The target is the general stress protein of Imtechella halotolerans.

Target sequence: MGLMDSLFGKSTQSSDFPWVALQNEAQIAELELESQTSLVVVFKHSTRCGISRSVLNRFERAYDHSLQGITFYYLDILAHRSISNALAERYEVWHESPQLLAIRNATVVSHSSHYDIEAANLQALIPTR

Starting antibody Fv, numbered sequentially along each chain (residues without a VH or VL label are the target's): VH: EVQLVESGGGLVKPGGSLKLSCTASGFTFSKYRMSWVRQTPEKRLEWVAFITKRGKRKYYPDTVKGRFTISRDNAENTLYLQMSSLKSEDTAIYYCARDYNGPLSYWGLGTTLTVSS VL: DIQMTQSPSSLSASLGGRVTITCKASQDIIDDLAWYQHKPGKGPRLLIHYADELQPGIPSRFSGSGSGRDYSFSISNLEPEDVATYYCLQFLNRFSFGAGTKLELK

Here is the predicted structure of the unmutated complex.
Amino acid sequence: MGLMDSLFGKSTQSSDFPWVALQNEAQIAELELESQTSLVVVFKHSTRCGISRSVLNRFERAYDHSLQGITFYYLDILAHRSISNALAERYEVWHESPQLLAIRNATVVSHSSHYDIEAANLQALIPTR
Amino acid sequence: EVQLVESGGGLVKPGGSLKLSCTASGFTFSKYRMSWVRQTPEKRLEWVAFITKRGKRKYYPDTVKGRFTISRDNAENTLYLQMSSLKSEDTAIYYCARDYNGPLSYWGLGTTLTVSS
Amino acid sequence: DIQMTQSPSSLSASLGGRVTITCKASQDIIDDLAWYQHKPGKGPRLLIHYADELQPGIPSRFSGSGSGRDYSFSISNLEPEDVATYYCLQFLNRFSFGAGTKLELK
Repeated sequence: MGLMDSLFGKSTQSSDFPWVALQNEAQIAELELESQTSLVVVFKHSTRCGISRSVLNRFERAYDHSLQGITFYYLDILAHRSISNALAERYEVWHESPQLLAIRNATVVSHSSHYDIEAANLQALIPTR
Repeated sequence: EVQLVESGGGLVKPGGSLKLSCTASGFTFSKYRMSWVRQTPEKRLEWVAFITKRGKRKYYPDTVKGRFTISRDNAENTLYLQMSSLKSEDTAIYYCARDYNGPLSYWGLGTTLTVSS
Repeated sequence: DIQMTQSPSSLSASLGGRVTITCKASQDIIDDLAWYQHKPGKGPRLLIHYADELQPGIPSRFSGSGSGRDYSFSISNLEPEDVATYYCLQFLNRFSFGAGTKLELK
């Protein structure tokens, strides 16, 4: 992923992935409220770490229409360590990088780290009714 | 003043069991994540267990998984490590440590476990 | 697992001198690195976190630096109380310690 993709966000060019940047602590309350009605995902990553970039690339490429009901936040843990720490404290999931948290009804319903992160695993977590 | 005091160490034969305790004072114990870390005779430090503030999640390295169980009693300000199927390589000084946003920020004085036939 | 390679294993230096200890991580740990001082009969003492942030109350003659995989810890103006074993810790993915460096005075 090049610098241009980072500067212009998740545009339609390199991936049509609908990332929302998690950049301030107020957004934690917002994403938690959103989790009452849909599945919310927080993807913790670092742009400097090769494993995190590799996992992120694979995750983005596995996106398909079955996941369209999910809100996807990305968190740059180098730039926003305080937010990463707040999430780990709030949801009692020990931080790892990269790490995916799937949140529903203000609760982490699934979490995975490193090469265990798979976008396809999220489909089973989407509420059916 | 923050204090962490480990106890329960001793001499155990291989295959045996032992339970360590760590009593906390001077801070609100239930607000902190806790770990056990051991120092081997070779002076290496090894993390062996981690527990979240309410005990909802527990983590272990593969070297002790299935043999060690971390637990906590927040009403008694006490952390525990139940150890079973002990091996000679488990011989170490065992420390409890308070986790503060990532690094282990405060440690006890340690208690010694010797596993020897 | 992230491996931490700490060197040297031991050091001998003179009062008032300067020493440097290094830790190399098996992967980029994005500055999630801490340095500890450990003396016999006591628990380890946190000196530095996030590679270069000195803990409150720790003398400024202790310092840390580095990024990515390569990190350094230095003590300047060595004093007798600095005789200890020093460890690095990565805390990006669980915990991994360096093997330790025993510091002695000549």

All structures and outcomes here are computed predictions, not measurements.

## VH Phe50, VL Leu92 and VL Arg94

The first mutant combines VH F50I, VL L92M and VL R94I. VH Phe50 and VL Arg94 both lie against the target's Trp94, the arginine also pairs with Glu96, and VL Leu92 touches Ser97. The result is predicted to be a far looser binder than the starting design. No reliable pose emerges. Removing two neighbours of Trp94 and a salt bridge is a plausible cause, though the swaps cannot be separated.

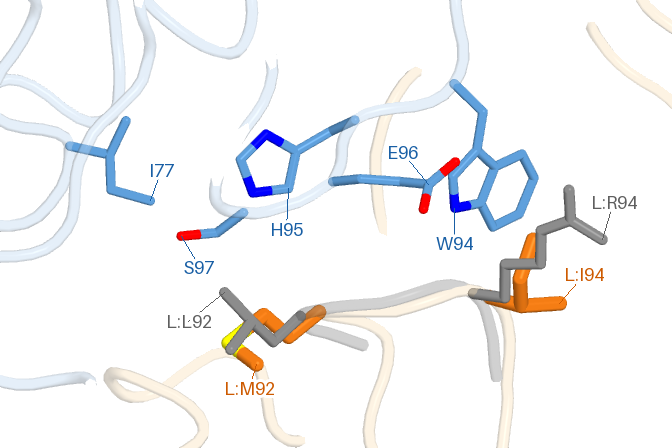
VL L92M and R94I near Trp94, Glu96 and Ser97, with old side chains gray, new ones orange and target residues blue. Here and below, any dashes link polar atoms that lie close in one sampled model; the text goes by what most predictions agree on, which may be fewer bonds.

## VH Lys56

VH K56V replaces a CDR-H2 lysine resting against Glu92. With this swap, the antibody is expected to bind about equally well. Valine keeps the contact, suggesting that the lysine's charge adds little. The starting design stays in place.

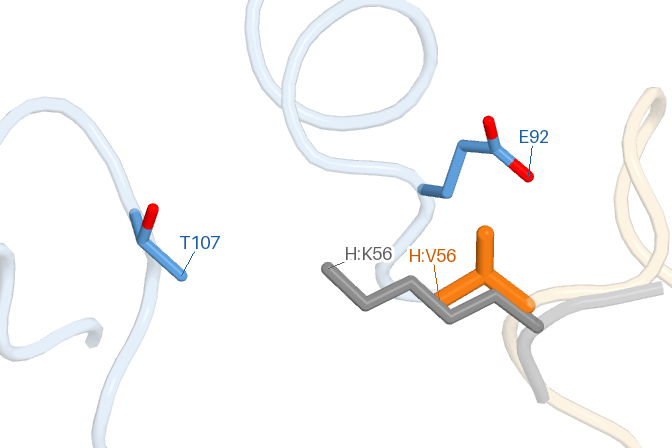
VH K56V with the target's Glu92 and Thr107.

## VH Arg33, VL Asp32 and VL Leu92

This mutant carries VH R33F, VL D32E and VL L92N. VH Arg33 only grazes Ala88 and Trp94, VL Asp32 pairs with Arg81, and VL Leu92 touches Ser97. In the model, it engages the target more strongly than the starting design and becomes the best design so far.

VH Phe33 lies against Ala88, Glu89 and Glu92. The longer VL Glu32 keeps the salt bridge and adds a hydrogen bond to His95, while VL Asn92 bonds backbone to backbone with Ser97. Any of these could contribute, and all three swaps carry forward.

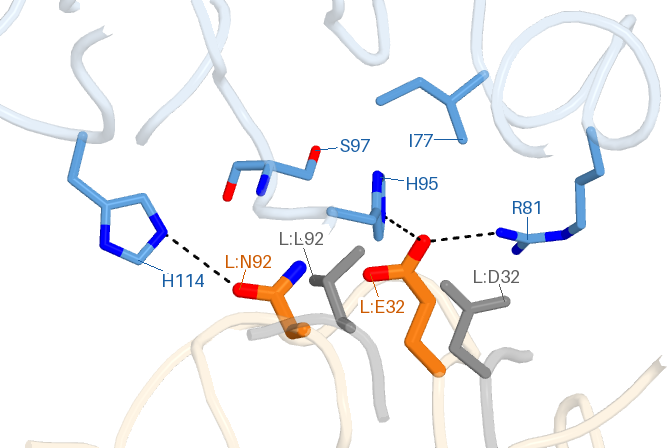
VL L92N and D32E with the target's Arg81, His95 and Ser97.

## VH Thr52

VH T52Y changes a small CDR-H2 residue that touches and hydrogen-bonds to Glu92. Once it is made, the predicted grip is far looser than that of the best design so far. The model finds no dependable pose, probably because tyrosine is too bulky to stand in for threonine's close-set hydroxyl.

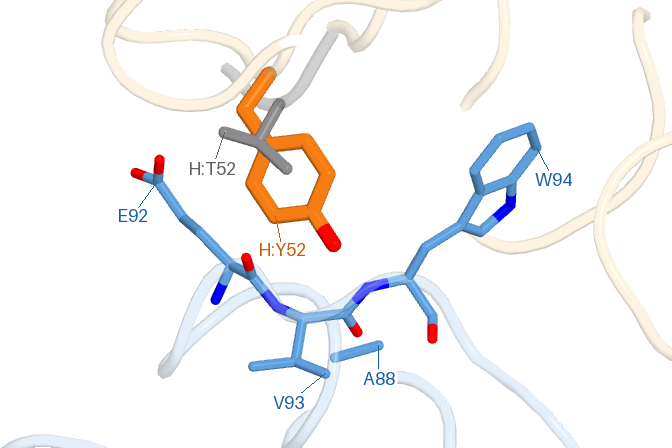
VH T52Y among the target's Ala88, Glu92, Val93 and Trp94.

## VH Arg54, VH Arg57 and VL Asp31

The swaps are VH R54D, VH R57I and VL D31E. VH Arg54 contacts Glu92, partly through a backbone hydrogen bond. VH Arg57 touches Val93 and bonds to the backbone of Tyr91, Glu92 and Val108, while VL Asp31 brushes Arg81. Judged against the best design so far, the set greatly diminishes predicted binding.

VH Asp54 keeps the backbone bond but puts negative charge beside Glu92, and VH Ile57 loses the arginine's hydrogen bonds. These costs seem to outweigh the salt bridges that VL Glu31 forms with Arg48 and Arg81.

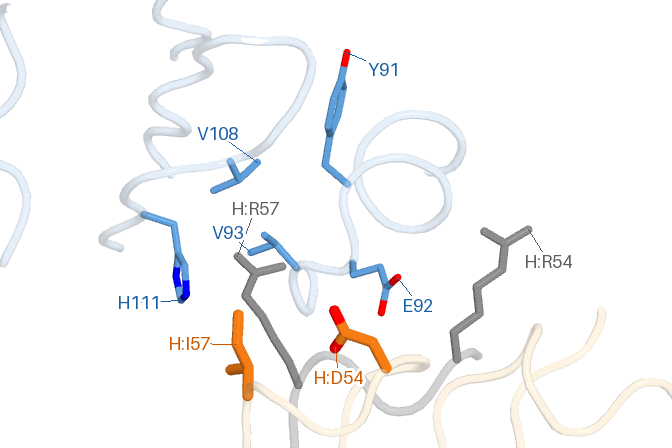
VH R57I and R54D with the target's Tyr91, Glu92, Val93 and Val108.

## VL Ile30, Glu32 and Asn93

Here VL takes I30V, E32D and N93Y. VL Ile30 sits against Ser46, Cys49 and Ile77 and has a backbone hydrogen bond with Arg81. VL Glu32 links Arg81 and His95, and VL Asn93 touches Glu96. With these swaps, computed binding goes down.

VL Val30 still packs and VL Tyr93 reaches His114, but positions 30 and 32 both lose their bonds to Arg81. That may explain the drop, even though VL Glu53 picks up the arginine.

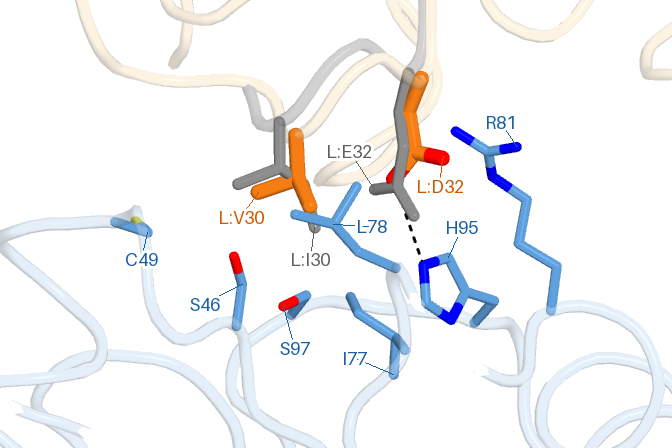
VL I30V and E32D with the target's Cys49, Ile77, Arg81 and His95.

## VH Lys56 in the current background

VH K56V is now evaluated in the best design so far, where the lysine still leans on Glu92. The mutant is predicted to be about as tight a binder. Valine again holds that contact, while VH Arg57 gains His111 and VL Ile30 loses Cys49. The lysine is retained, though its charge appears dispensable.

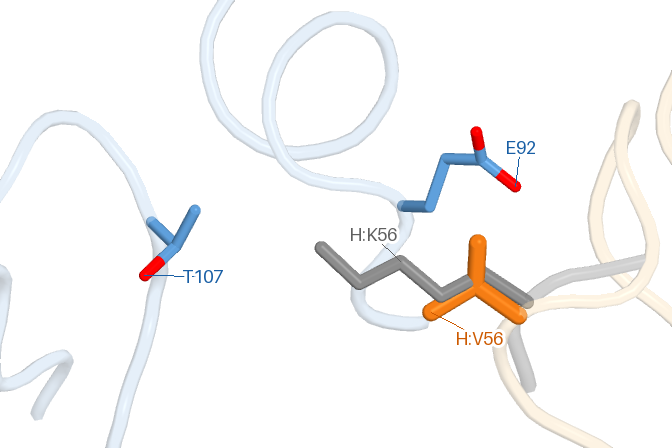
VH K56V beside the target's Glu92 and Thr107.

## VH Asp99

VH D99E lengthens a CDR-H3 side chain that has no consistent contact with the target. If it is made, the antibody is expected to bind better, and this mutant becomes the best design so far. The glutamate has no consistent contact either, so the interface does not explain the gain.

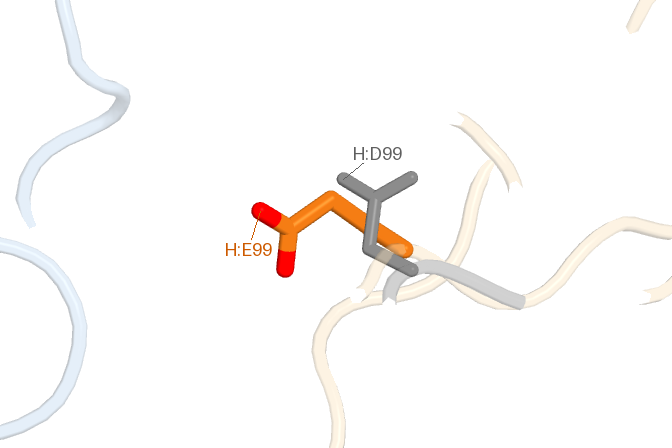
VH D99E, with no target residue close enough to be drawn.

## VH Arg57, VL Asp31 and VL Asn92

This mutant has VH R57Q, VL D31S and VL N92S. VH Arg57 bonds to the target's backbone and touches Val93 and His111, VL Asp31 now pairs with Arg48, and VL Asn92 bonds to Ser97. In the model, it engages the target less strongly than the best design so far.

VL Ser92 preserves the Ser97 bond, which uses only backbone atoms. VH Gln57 loses its hydrogen bonds and VL Ser31 loses the salt bridge, making these the likelier causes.

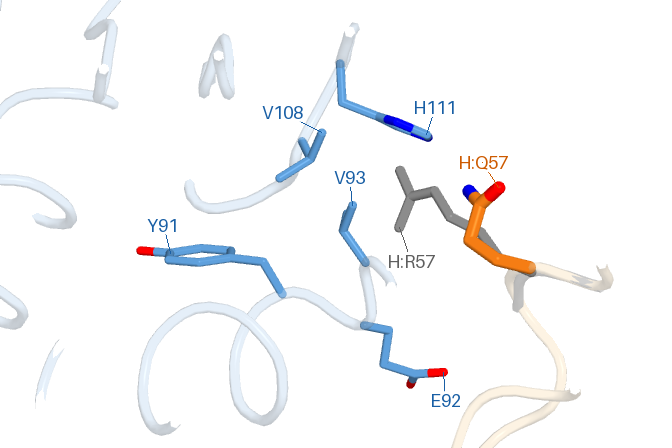
VH R57Q with the target's Tyr91, Glu92, Val108 and His111.

## VH Phe33, VH Asn101 and VL Phe95

The swaps are VH F33L, VH N101S and VL F95Y. VH Phe33 covers Ala88, Glu89 and Glu92, VH Asn101 touches Asn85, and VL Phe95 lies against Trp94. Once they are made, the predicted grip is far looser.

VL Tyr95 stays on Trp94, but neither VH Leu33 nor VH Ser101 holds a lasting contact, and VH Lys53 loses its bond to the Glu89 backbone. The loss probably comes from the VH side.

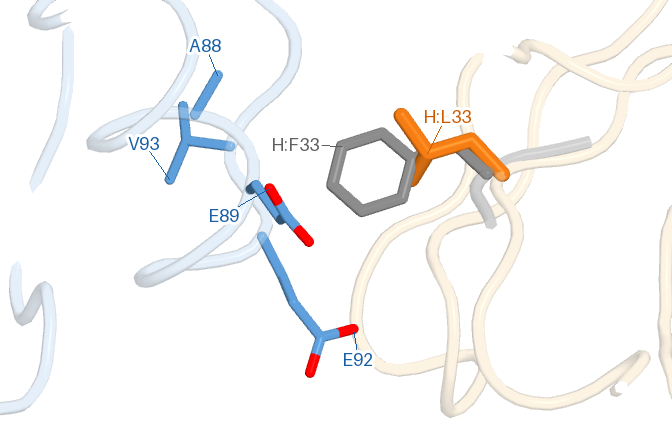
VH F33L with the target's Ala88, Glu89 and Glu92.

## VH Phe33

VH F33I alone replaces the ring lying on Ala88, Glu89 and Glu92. Judged against the best design so far, it sharply reduces predicted binding. Like leucine, isoleucine makes no lasting contact, and VH Lys53, Lys56 and Asn101 each lose an interaction. Hydrophobicity seems insufficient here without the reach and flat face of the ring.

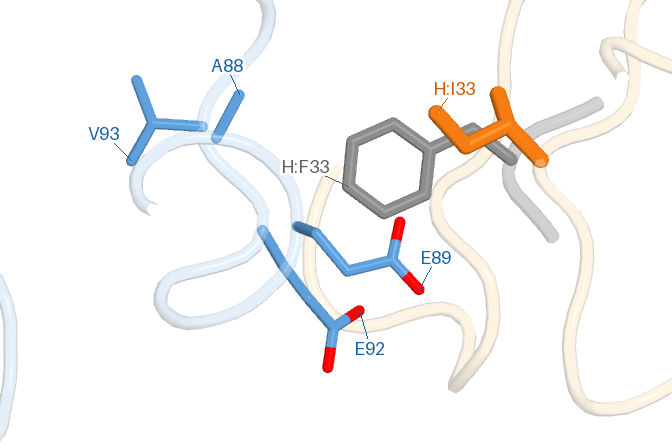
VH F33I with the target's Ala88, Glu89 and Glu92.

## VH Asn101, VL Ile30 and VL Tyr50

This mutant combines VH N101A, VL I30A and VL Y50F. VH Asn101 touches Asn85, and VL Ile30 sits among Ser46, Cys49, Ile77 and Leu78. VL Tyr50 lies on Arg81 and hydrogen-bonds to Asn85. With all three swaps, computed binding stays about where it was, and none is kept.

VH Ala101 barely reaches Asn85, VL Ala30 retains only Cys49, and VL Phe50 trades its hydrogen bond for contact with Leu78. VL Glu53 takes over the Arg81 salt bridge from VL Glu32, and VL Asp28 bonds to the Gly50 backbone. These new contacts may offset the losses.

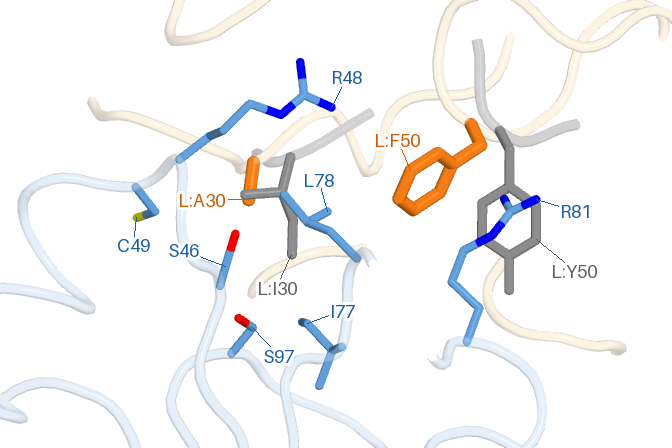
VL I30A and Y50F with the target's Cys49, Ile77, Leu78 and Arg81.

## VH Phe50

VH F50M changes one of the rings against Trp94. The resulting antibody is predicted to bind about as tightly as the best design so far. Methionine keeps the contact, suggesting that a long, flexible hydrophobic side chain can serve here too. Phenylalanine stays.

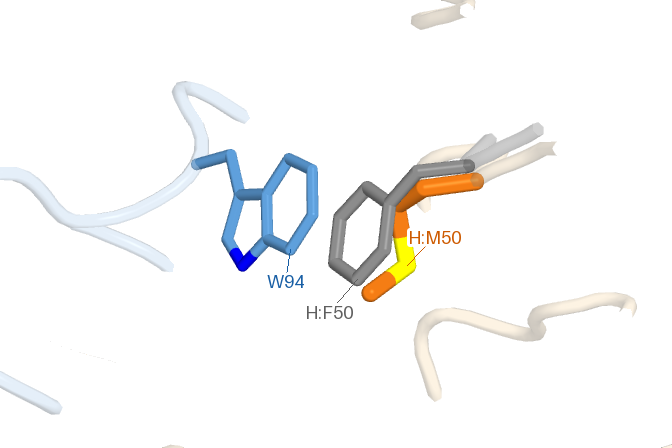
VH F50M beside the target's Trp94.

## VH Arg54, VL Ile30 and VL Tyr50

The swaps are VH R54E, VL I30F and VL Y50F. VH Arg54 now has a salt bridge with Glu92, VL Ile30 touches the patch around Cys49 and Ile77, and VL Tyr50 contacts Arg81 and Asn85. If these are made, the antibody is expected to bind far worse.

VH Glu54 forfeits the salt bridge, and VH Lys53 loses its own with Glu89. VL Phe30 leaves Ile77 and Leu78 for Ser52, Ser97 and Pro98, while VL Phe50 keeps only Arg81. Since VL Y50F was tolerated in another combination, the charge reversal and the bulk at VL 30 are the stronger suspects.

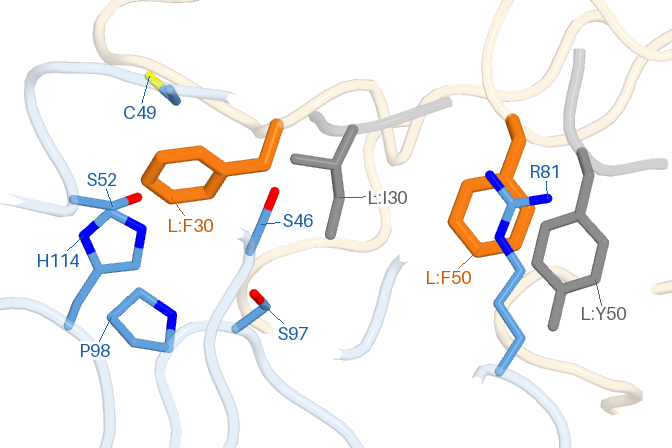
VL I30F and Y50F with the target's Cys49, Ser52, Arg81 and Pro98.

## The ring at VH 33

VH F33Y adds a hydroxyl to the ring that spans Ala88, Glu89 and Glu92. In the model, this mutant engages the target far less strongly than the best design so far. Tyrosine bonds to the Ala88 backbone but now packs only against Glu92. Making room for the hydroxyl probably displaces the ring, at a cost the new bond cannot repay.

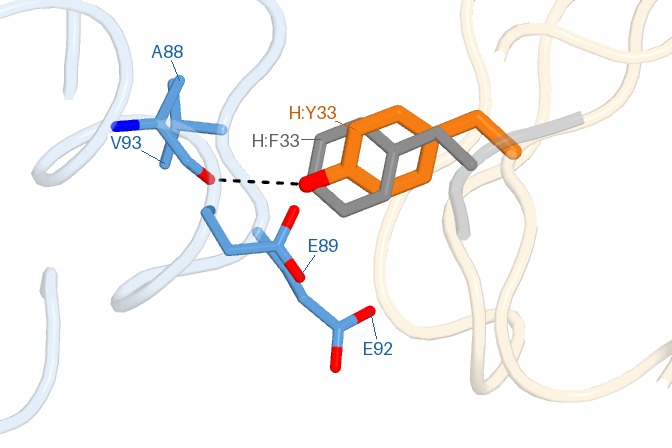
VH F33Y with the target's Ala88, Glu89 and Glu92.

## VH Tyr59

VH Y59W replaces a CDR-H2 tyrosine that lies against Trp94 and hydrogen-bonds to its backbone. Once it is made, the predicted grip loosens. Tryptophan touches both Val93 and Trp94 but lacks the bond, which suggests that the hydroxyl is worth more than extra surface.

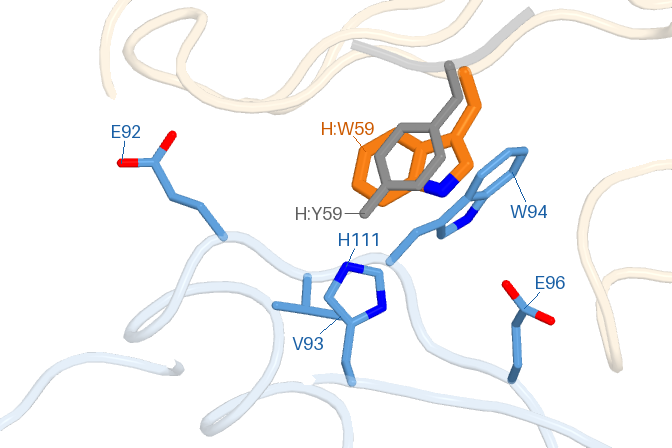
VH Y59W with the target's Val93 and Trp94.

## Charge at VH 52

VH T52E puts an acid in place of the threonine bonded to Glu92. Judged against the best design so far, it diminishes predicted binding. The hydrogen bond gives way to two negative charges close together, and VH Arg54 and Lys56 each lose an interaction with Glu92. Together with the tyrosine result, this points to a need for a small, uncharged hydrogen-bond donor.

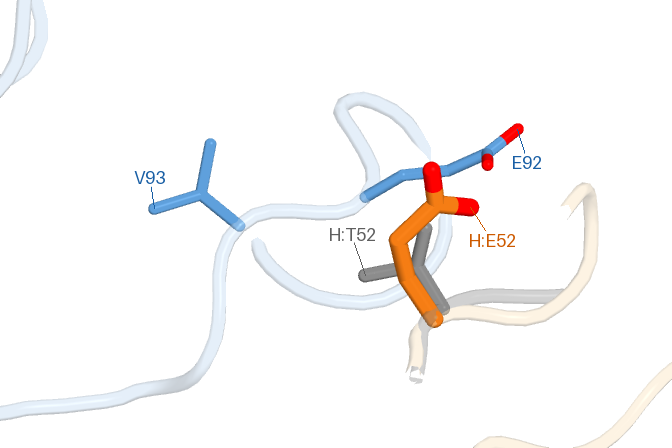
VH T52E with the target's Glu92 and Val93.

## The resulting design

The best design overall carries VH R33F, VH D99E, VL D32E and VL L92N. It has a confidently modelled interface and is predicted to bind far better than the starting antibody.

Final sequence: VH: EVQLVESGGGLVKPGGSLKLSCTASGFTFSKYFMSWVRQTPEKRLEWVAFITKRGKRKYYPDTVKGRFTISRDNAENTLYLQMSSLKSEDTAIYYCAREYNGPLSYWGLGTTLTVSS VL: DIQMTQSPSSLSASLGGRVTITCKASQDIIDELAWYQHKPGKGPRLLIHYADELQPGIPSRFSGSGSGRDYSFSISNLEPEDVATYYCLQFNNRFSFGAGTKLELK

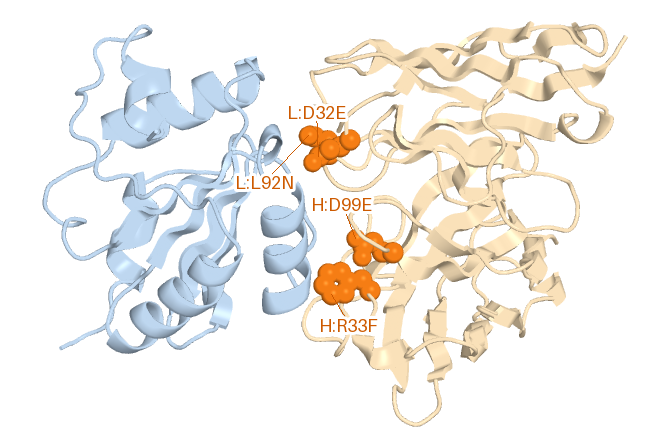
The whole final complex, with the target pale blue, the antibody pale orange and the side chains that differ from the start as orange spheres.

## What the target wants

Around Ala88, Glu89 and Glu92, the predictions favor phenylalanine at VH 33, threonine at VH 52 and basic residues at VH 53 and 54. Isoleucine or tyrosine at VH 33, and tyrosine or glutamate at VH 52, are each harmful alone. Acids at VH 54 also look unfavorable, though they were tried only in combinations.

The target's exposed backbone suits long hydrogen-bond donors: tyrosine at VH 59 and, on evidence from combined swaps, arginine at VH 57. Trp94 is enclosed by VH Trp47, VH Phe50, VH Tyr59, VL Phe95 and VL Arg94, which also pairs with Glu96. That cluster is best preserved, although methionine is tolerated at VH 50, as valine is at nearby VH 56.

Facing Arg48 and Arg81, the predictions lean toward acids, with aspartate at VL 31 and glutamate at VL 32. VL 30 suits isoleucine, and a large ring there is suspect. VL Asn92 holds Ser97 through its backbone, so its side chain may matter less. Glutamate at VH 99 is favored too, despite having no consistent contact with the target.